# Minibinder substitutions against dihydrodipicolinate reductase

The target is dihydrodipicolinate reductase from Rhodobacterales.

Target sequence: MRCLMLIPLIAALNGPLLAAEPLNAEQFDRYTQGRTLFYGFGGSMYGVERYLPGRRVIWSFLDGRCQEGSWYEDAGRICFIYENRGDPQCWSFELAPGGLTARFEDDPASTELYEAEDIGEKMLCYGPDAGV

Starting minibinder: MSRREFRRAAYRFLKKHFGDLLSEEDIRFLARKAETETLEEIFQHFKEILKRRGLDNRSYLRKFIRFMFEAFPR

Here is the predicted structure of the unmutated complex.
């Protein structure tokens, strides 16, 4: 007669319930969809991204030119691909009290972008590059 | 790209786009910092240099940020 192995399946808590983690695709989509977000670096406004249905985006360096693209999740990072460029850029996003922060590819020495306050500035796209 | 290559790229970029606006001393200083410092630290040096010369406008700042993001070793 074989004894049933009493595996004490300890439902170990998988880390602290309040630990901050990068946003996954669903969390990122929930925060960003339908919004136009400005991003800063080092105390200067860097650019603006408009988030569209279907995980589509429009990016501008605030120079009157716009680039259409999309985003997807890869290994806990949010990756962006834009038209006419084939190299994605991936970021780890966290939600802080002041909005989003992003670090490039989880490198602790990497670039940090932050959501800038809405200053009423509009995303402008000119000429044949409009909508891209 | 290594940090030494990034330093050389920074020097060439600054010379090409800011050679008429910044001193050779300031350009070489920024290029040295590009070899060892974080992008934010390098950028703060750039901002301070521009500010001292009355050149700290958003177009120049954005041009340098864009360079750093495109050229930084990853």
């Amino acid at each position: 007669m074989r004894c049933l192995m009493l595996i004490p399946l300890i439902a170990a808590l998988n880390g602290p319930l309040l630990a901050a983690e990068p946003l996954n695709a669903e969390q990122f989509d929930r925060y960003t969809q339908g919004r136009t977000l400005f991003y800063g670096f080092g105390g200067s406004m860097y650019g603006v991204e408009r988030y569209l249905p279907g995980r589509r985006v429009i990016w501008s360096f605030l120079d009157g030119r716009c680039q259409e693209g999309s985003w997807y999740e890869d290994a806990g990072r949010i990756c962006f691909i834009y038209e006419n460029r084939g190299d994605p850029q991936c970021w780890s996003f966290e939600l802080a009290p002041g909005g989003l922060t992003a670090r490039f590819e989880d490198d602790p020495a990497s670039t940090e972008l932050y959501e800038a306050e809405d200053i009423g500035e509009k995303m402008l796209c000119y000429g044949p590059d409009a909508g891209v | 790209m290594s940090r030494r290559e990034f330093r050389r790229a920074a020097y060439r970029f600054l010379k090409k786009h800011f050679g008429d606006l910044l001193s050779e001393e300031d350009i070489r200083f920024l290029a040295r910092k590009a070899e060892t410092e974080t992008l934010e630290e390098i950028f703060q040096h750039f901002k301070e240099i521009l500010k001292r010369r009355g050149l700290d406008n958003r177009s120049y700042l954005r041009k340098f940020i864009r360079f750093m993001f495109e050229a930084f070793p990853r």

All structures and binding effects described here are computed predictions, not measurements.

## Trial 1: L61Q

L61, on helix 4 of the starting binder, only grazes target S44. With L61Q, predicted binding is essentially unchanged, and the starting design remains the parent. Q61 forms a hydrogen bond to S44, while binder R62 loses its hydrogen bond to the backbone of target M45. The gain and the loss may offset each other.

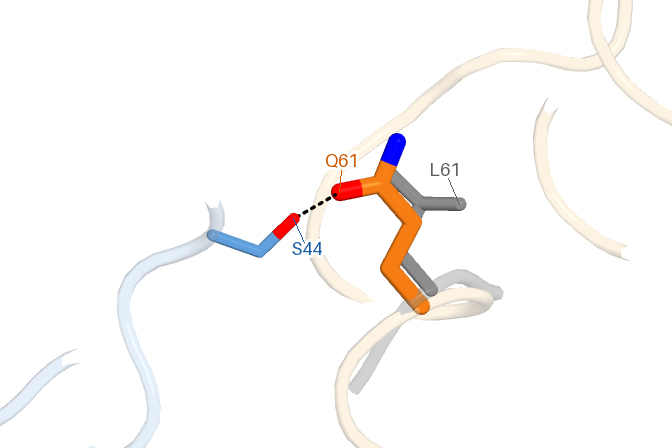
L61Q beside target S44, with the old side chain in gray, the new one in orange and the target in blue. Dashes in these pictures mark polar contacts in a single prediction; the text goes by what most predictions agree on, which may be fewer bonds.

## Trial 2: L39I and F43I

Both substitutions lie on binder helix 3, where L39 lightly contacts target F41 and T111, and F43 rests against target F41, G42 and S44. The pair is predicted to weaken binding greatly and is dropped. The variant cannot be placed reliably on the target. Isoleucine branches close to the backbone and may fit this helix face poorly, though either substitution could be responsible.

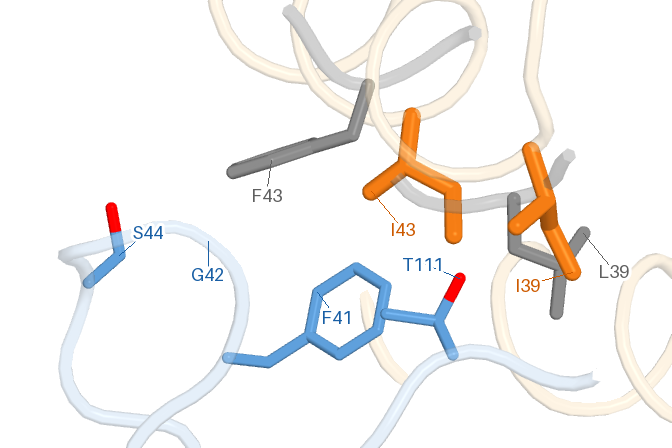
F43I and L39I with target F41, G42, S44 and T111.

## Trial 3: L61I

L61I replaces the binder leucine that grazes target S44 with its isomer. The variant ranks higher and becomes the parent. I61 makes the same marginal contact, but neighboring binder R62 now lies against target Y46. The benefit may therefore be indirect, arising from a small adjustment in how helix 4 sits.

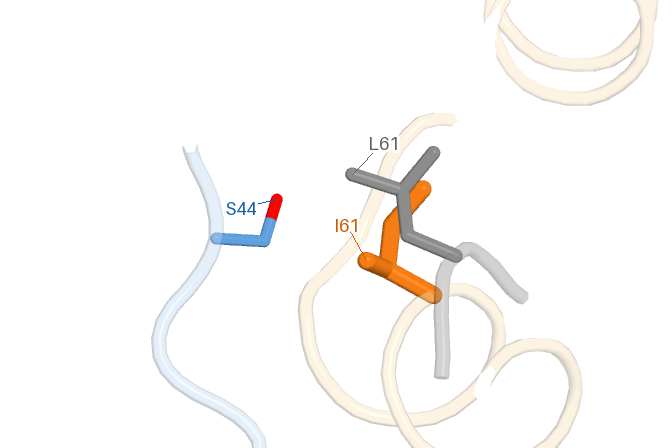
L61I next to target S44.

## Trial 4: R66I

R66, on binder helix 4, leans on target F61 and forms a salt bridge with target D63. R66I is predicted to be severely damaging, so the parent stays. No dependable model of the complex emerges. Isoleucine offers a nonpolar surface for F61 but cannot pair with an aspartate, which suggests that the charge or reach of arginine matters.

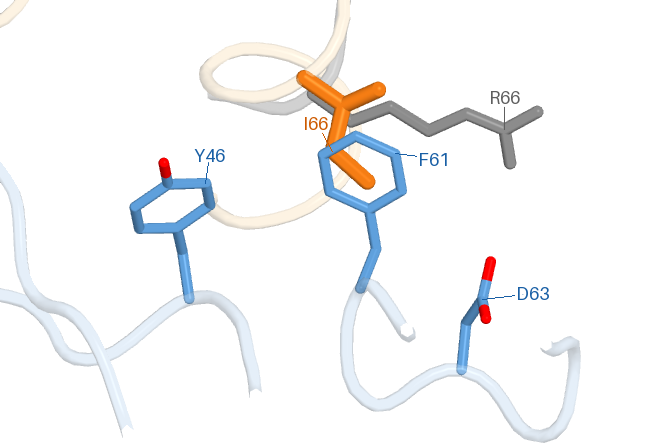
R66I laid onto the parent's pose, with target Y46, F61 and D63.

## Trial 5: R66Q and E70F

R66Q puts a neutral amide at the binder position that meets target F61 and D63. E70F, one helical turn along, replaces a glutamate that just reaches F61. Predicted binding is sharply reduced, and neither substitution is kept. The bound arrangement is uncertain. Loss of the salt bridge is again a plausible cause, although the bulky new phenylalanine may contribute.

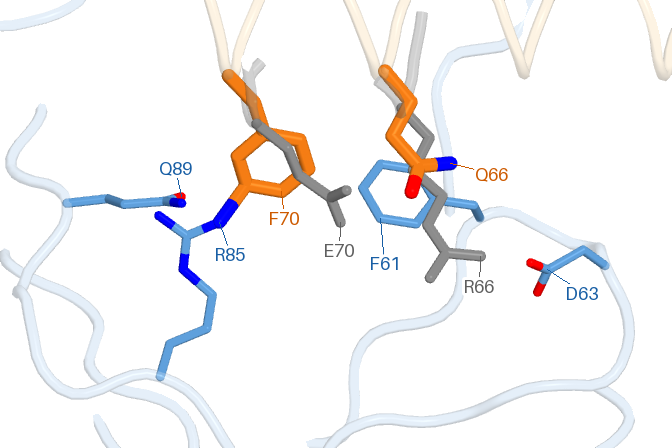
R66Q and E70F with target F61, D63, R85 and Q89.

## Trial 6: E40R and R62A

Binder E40, on helix 3, sits against target F41 and G42. Binder R62, on helix 4, hydrogen-bonds to the target's M45 backbone, contacts its Y46 and L62, and pairs with its E121. Together, E40R and R62A rank lower than the parent and are discarded.

R40 gains a hydrogen bond to the backbone of target S110 and a salt bridge with target E112. However, A62 has no lasting contact, and binder M68 comes away from target F41. The new polar contacts probably fail to repay the loss of the well-connected R62, but the two effects are not separated.

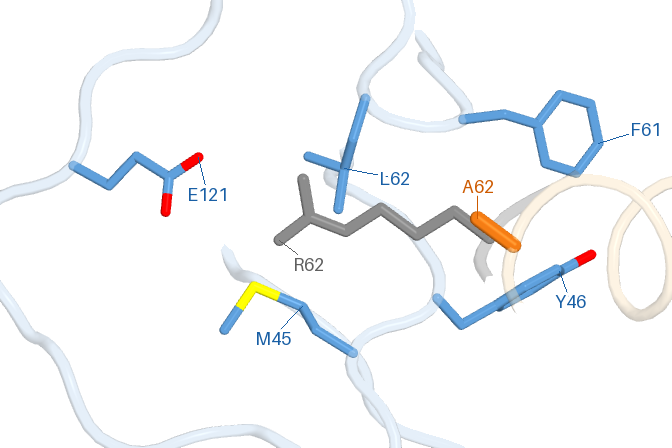
R62A with target M45, Y46, F61, L62 and E121.

## Trial 7: L39E and R58L

L39E adds a charge where the binder skims target F41 and T111, and R58L removes a helix 4 arginine paired with target E121. The combination ranks far lower, leaving the parent in place. With no trustworthy pose, the cause is open: a carboxylate may be unfavorable beside the F41 ring, the salt bridge may be missed, or both.

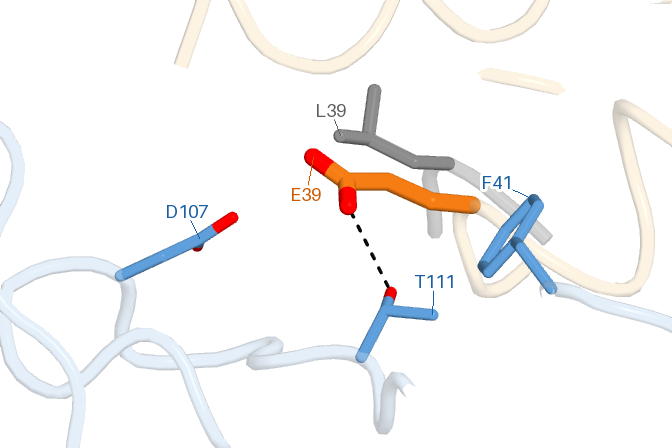
L39E with target F41, D107 and T111.

## Trial 8: R58V and R74E

Binder R58 forms a salt bridge with target E121, and R74, at the binder's C-terminus, lies on target F104. Combining R58V with R74E is predicted to weaken binding severely, and both are set aside. The binder's position is unresolved. These substitutions make the binder more negative, which may suit it poorly to a surface carrying target D106, D107 and E121.

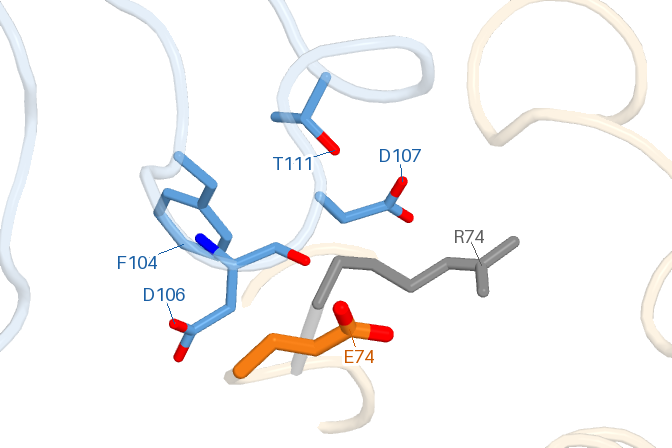
R74E with target F104, D106, D107 and T111.

## Trial 9: L39F

L39F enlarges the helix 3 side chain at the edge of target F41 and T111. Predicted binding is greatly reduced, and the parent keeps its leucine. There is no reliable complex to inspect, and the faint original contacts do not explain so large an effect. The ring may crowd the interface or disturb the binder's own packing.

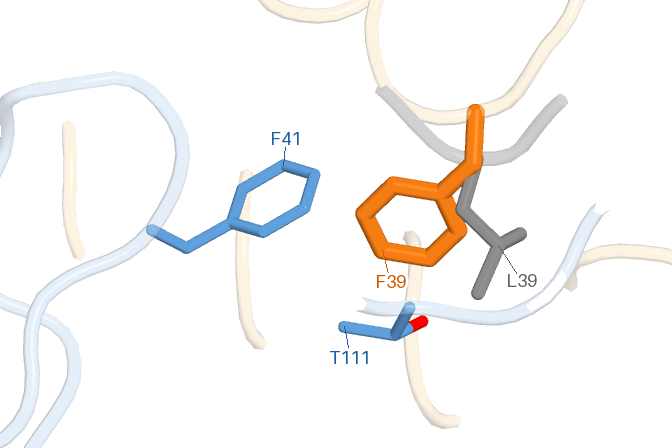
L39F beside target F41 and T111.

## Trial 10: F43L and D56E

F43L trims the binder side chain that covers target F41, G42 and S44. D56E lengthens a binder loop residue with no persistent target contact. The pair is predicted to be advantageous, and both substitutions enter the parent.

L43 retains F41 and G42, while E56 stays off the target. Binder L39 now settles against target F41, and binder K47 hydrogen-bonds to target S44. Meanwhile, binder E40, R62 and M68 lose contact with target G42, Y46 and F41, respectively. Repacking around position 43 may explain the gain, but a contribution from D56E cannot be excluded.

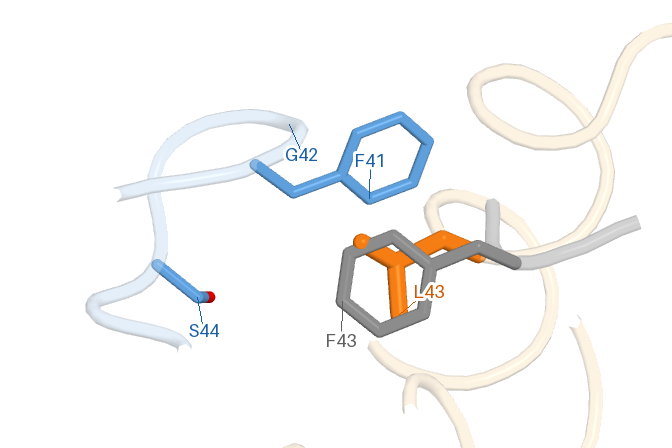
F43L with target F41, G42 and S44.

## Trial 11: R66Y

R66Y substitutes an aromatic residue for the binder arginine that contacts target F61 and D63. The variant ranks far lower and is not retained. Its placement on the target is unreliable. Tyrosine could in principle stack with F61, but like isoleucine and glutamine it lacks a positive charge, supporting the inference that pairing with D63 is important.

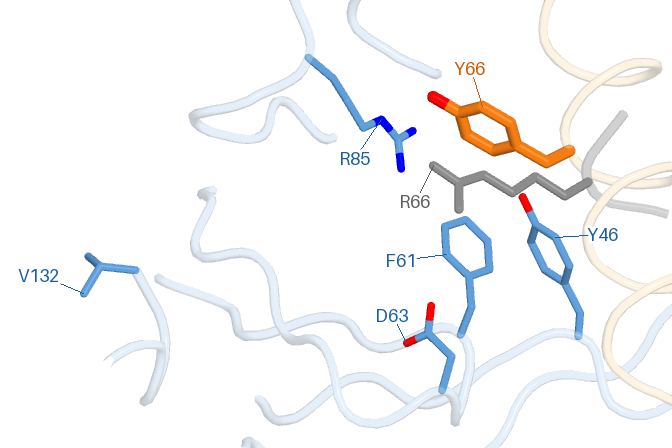
R66Y with target Y46, F61, D63, R85 and V132.

## Trial 12: F69Q

F69, on binder helix 4, nestles among target strand residues F41, Y46, T111 and L113. F69Q is predicted to be highly damaging, and the parent stands. No well-defined binding mode results. Burying an amide on this largely nonpolar patch would probably cost hydrogen bonds to water while giving up hydrophobic packing.

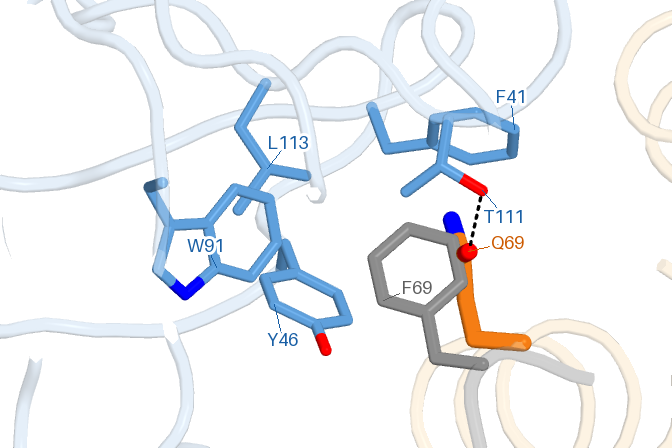
F69Q with target F41, Y46, W91, T111 and L113.

## Trial 13: L39S and F69T

In the parent, L39 contacts target F41, and F69 contacts target F41, Y46, T111 and L113. L39S and F69T make both side chains smaller and more polar. Predicted binding is reduced by a wide margin, so neither carries forward. The model gives no clear pose. Loss of nonpolar cover around F41 is a likely reason, with each substitution's share unknown.

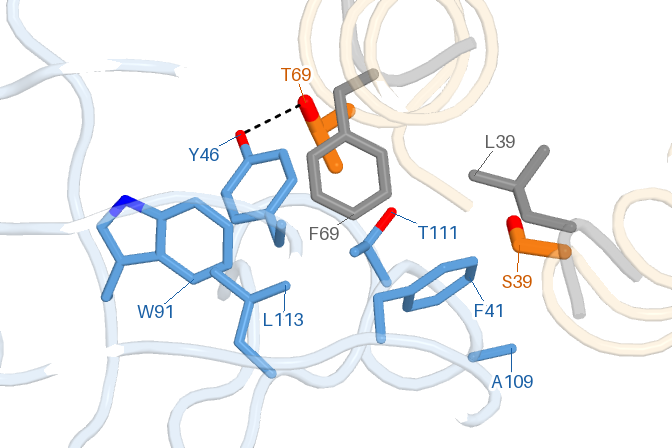
F69T and L39S with target F41, Y46, W91, A109, T111 and L113.

## Trial 14: E40R and I65V

E40R reverses the charge of a binder residue touching target F41. I65V shortens a helix 4 side chain seated on target F41 and Y46. Together they are predicted to weaken binding greatly and are rejected. New contacts cannot be assigned with confidence. Valine may leave a gap over the aromatic rings, but E40R has also appeared in another lower-ranking pair and could itself be harmful.

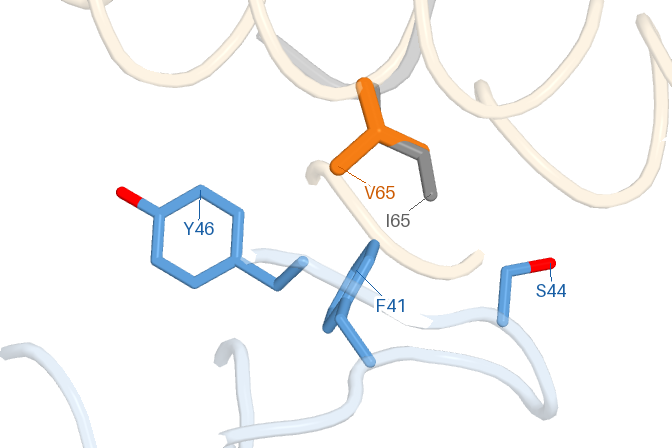
I65V with target F41, S44 and Y46.

## Trial 15: P73I

P73, in the binder's C-terminal loop, makes only glancing contact with target P108. P73I is predicted to strengthen binding greatly, and the variant becomes the parent.

I73 fits against target W91, F104 and T111. Binder E40 regains target G42, and binder R62 regains target Y46. In exchange, binder R74 leaves target F104, and binder R66 comes near the similarly charged target R65. Covering the aromatic patch probably outweighs these costs, and removing proline's backbone constraint may help the tail reach it.

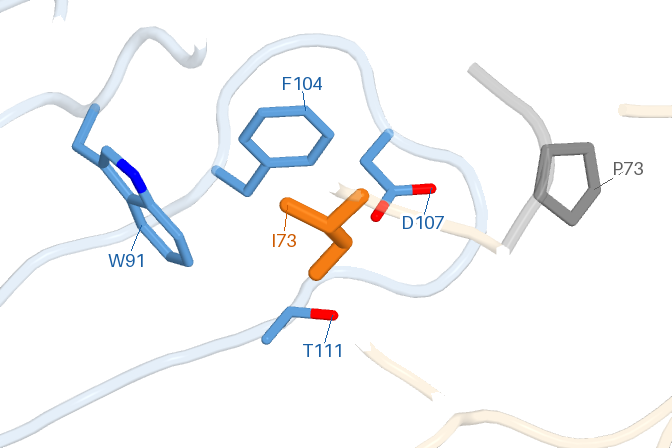
P73I with target W91, F104, D107 and T111, the old binder laid onto the new pose.

## Trial 16: L43F and F69L

L43F restores phenylalanine where the binder's leucine meets target F41 and G42. F69L removes the ring that rests on target F41, Y46, T111 and L113. Predicted binding is improved, and both substitutions are kept.

F43 adds target S44 to its contacts, while L69 sits on target Y46 and W91. Binder M1, R3 and F6 now reach target P108, and binder R66 is no longer close to target R65. Binder L39 loses target F41, and binder R74 loses target Q89. Moving bulk from helix 4 to helix 3 may reseat the binder so that its N-terminal end engages, though neither substitution can be credited alone.

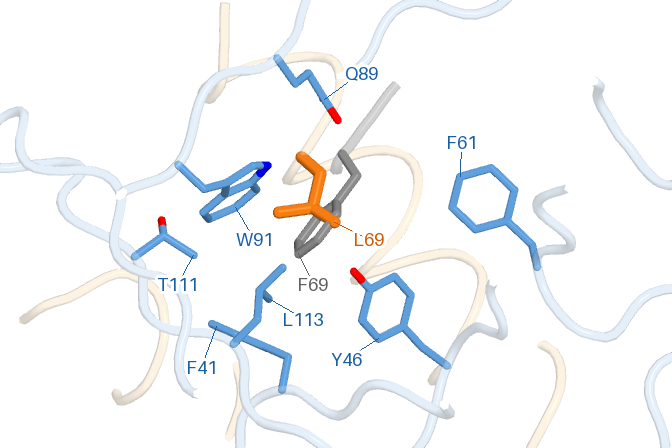
F69L with target F41, Y46, F61, Q89, W91, T111 and L113.

## Final design: D56E, L61I, F69L and P73I

The trial 16 variant is the best overall. It ranks far higher than the starting design, and its interface is predicted with confidence.

Final sequence: MSRREFRRAAYRFLKKHFGDLLSEEDIRFLARKAETETLEEIFQHFKEILKRRGLENRSYIRKFIRFMLEAFIR

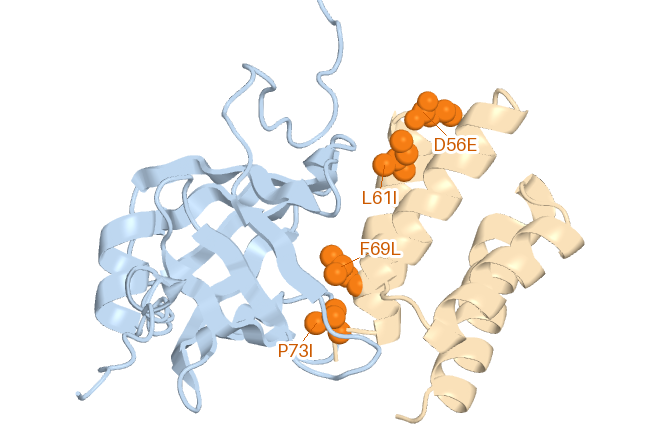
The final complex, with the target in pale blue, the binder in pale orange and side chains that differ from the start as orange spheres.

## What the predictions favor

The predictions favor nonpolar cover for the target's aromatic strand residues. Binder I65 lies on target F41 and Y46, binder M68 on F41, and binder position 69 on Y46 and its surroundings. Position 69 accepts phenylalanine or, alongside F43, leucine. Position 43 accepts either residue in the combinations tried. Isoleucine at 73 extends this cover to target W91 and F104 and gives the clearest predicted gain from a single substitution. Isoleucine is also preferred at 61, despite little direct contact.

Around this core, the models favor long, positive side chains facing the target's acidic loops: binder R66 for target D63, and binder R62 for target E121 and the M45 backbone. Binder Q44 and K47 supply hydrogen bonds to the backbone of target G42. At the edge, binder M1, R3, F6, L39 and F72 gather around target P108 and A109.

The changes to avoid are neutral residues at binder position 66, polar residues at 69 and phenylalanine at 39, where leucine remains the safest choice. E40R, F43I, R62A, I65V, E70F, R74E and replacements of R58 also warrant caution, although they are predicted to weaken binding only as members of pairs and are untested alone.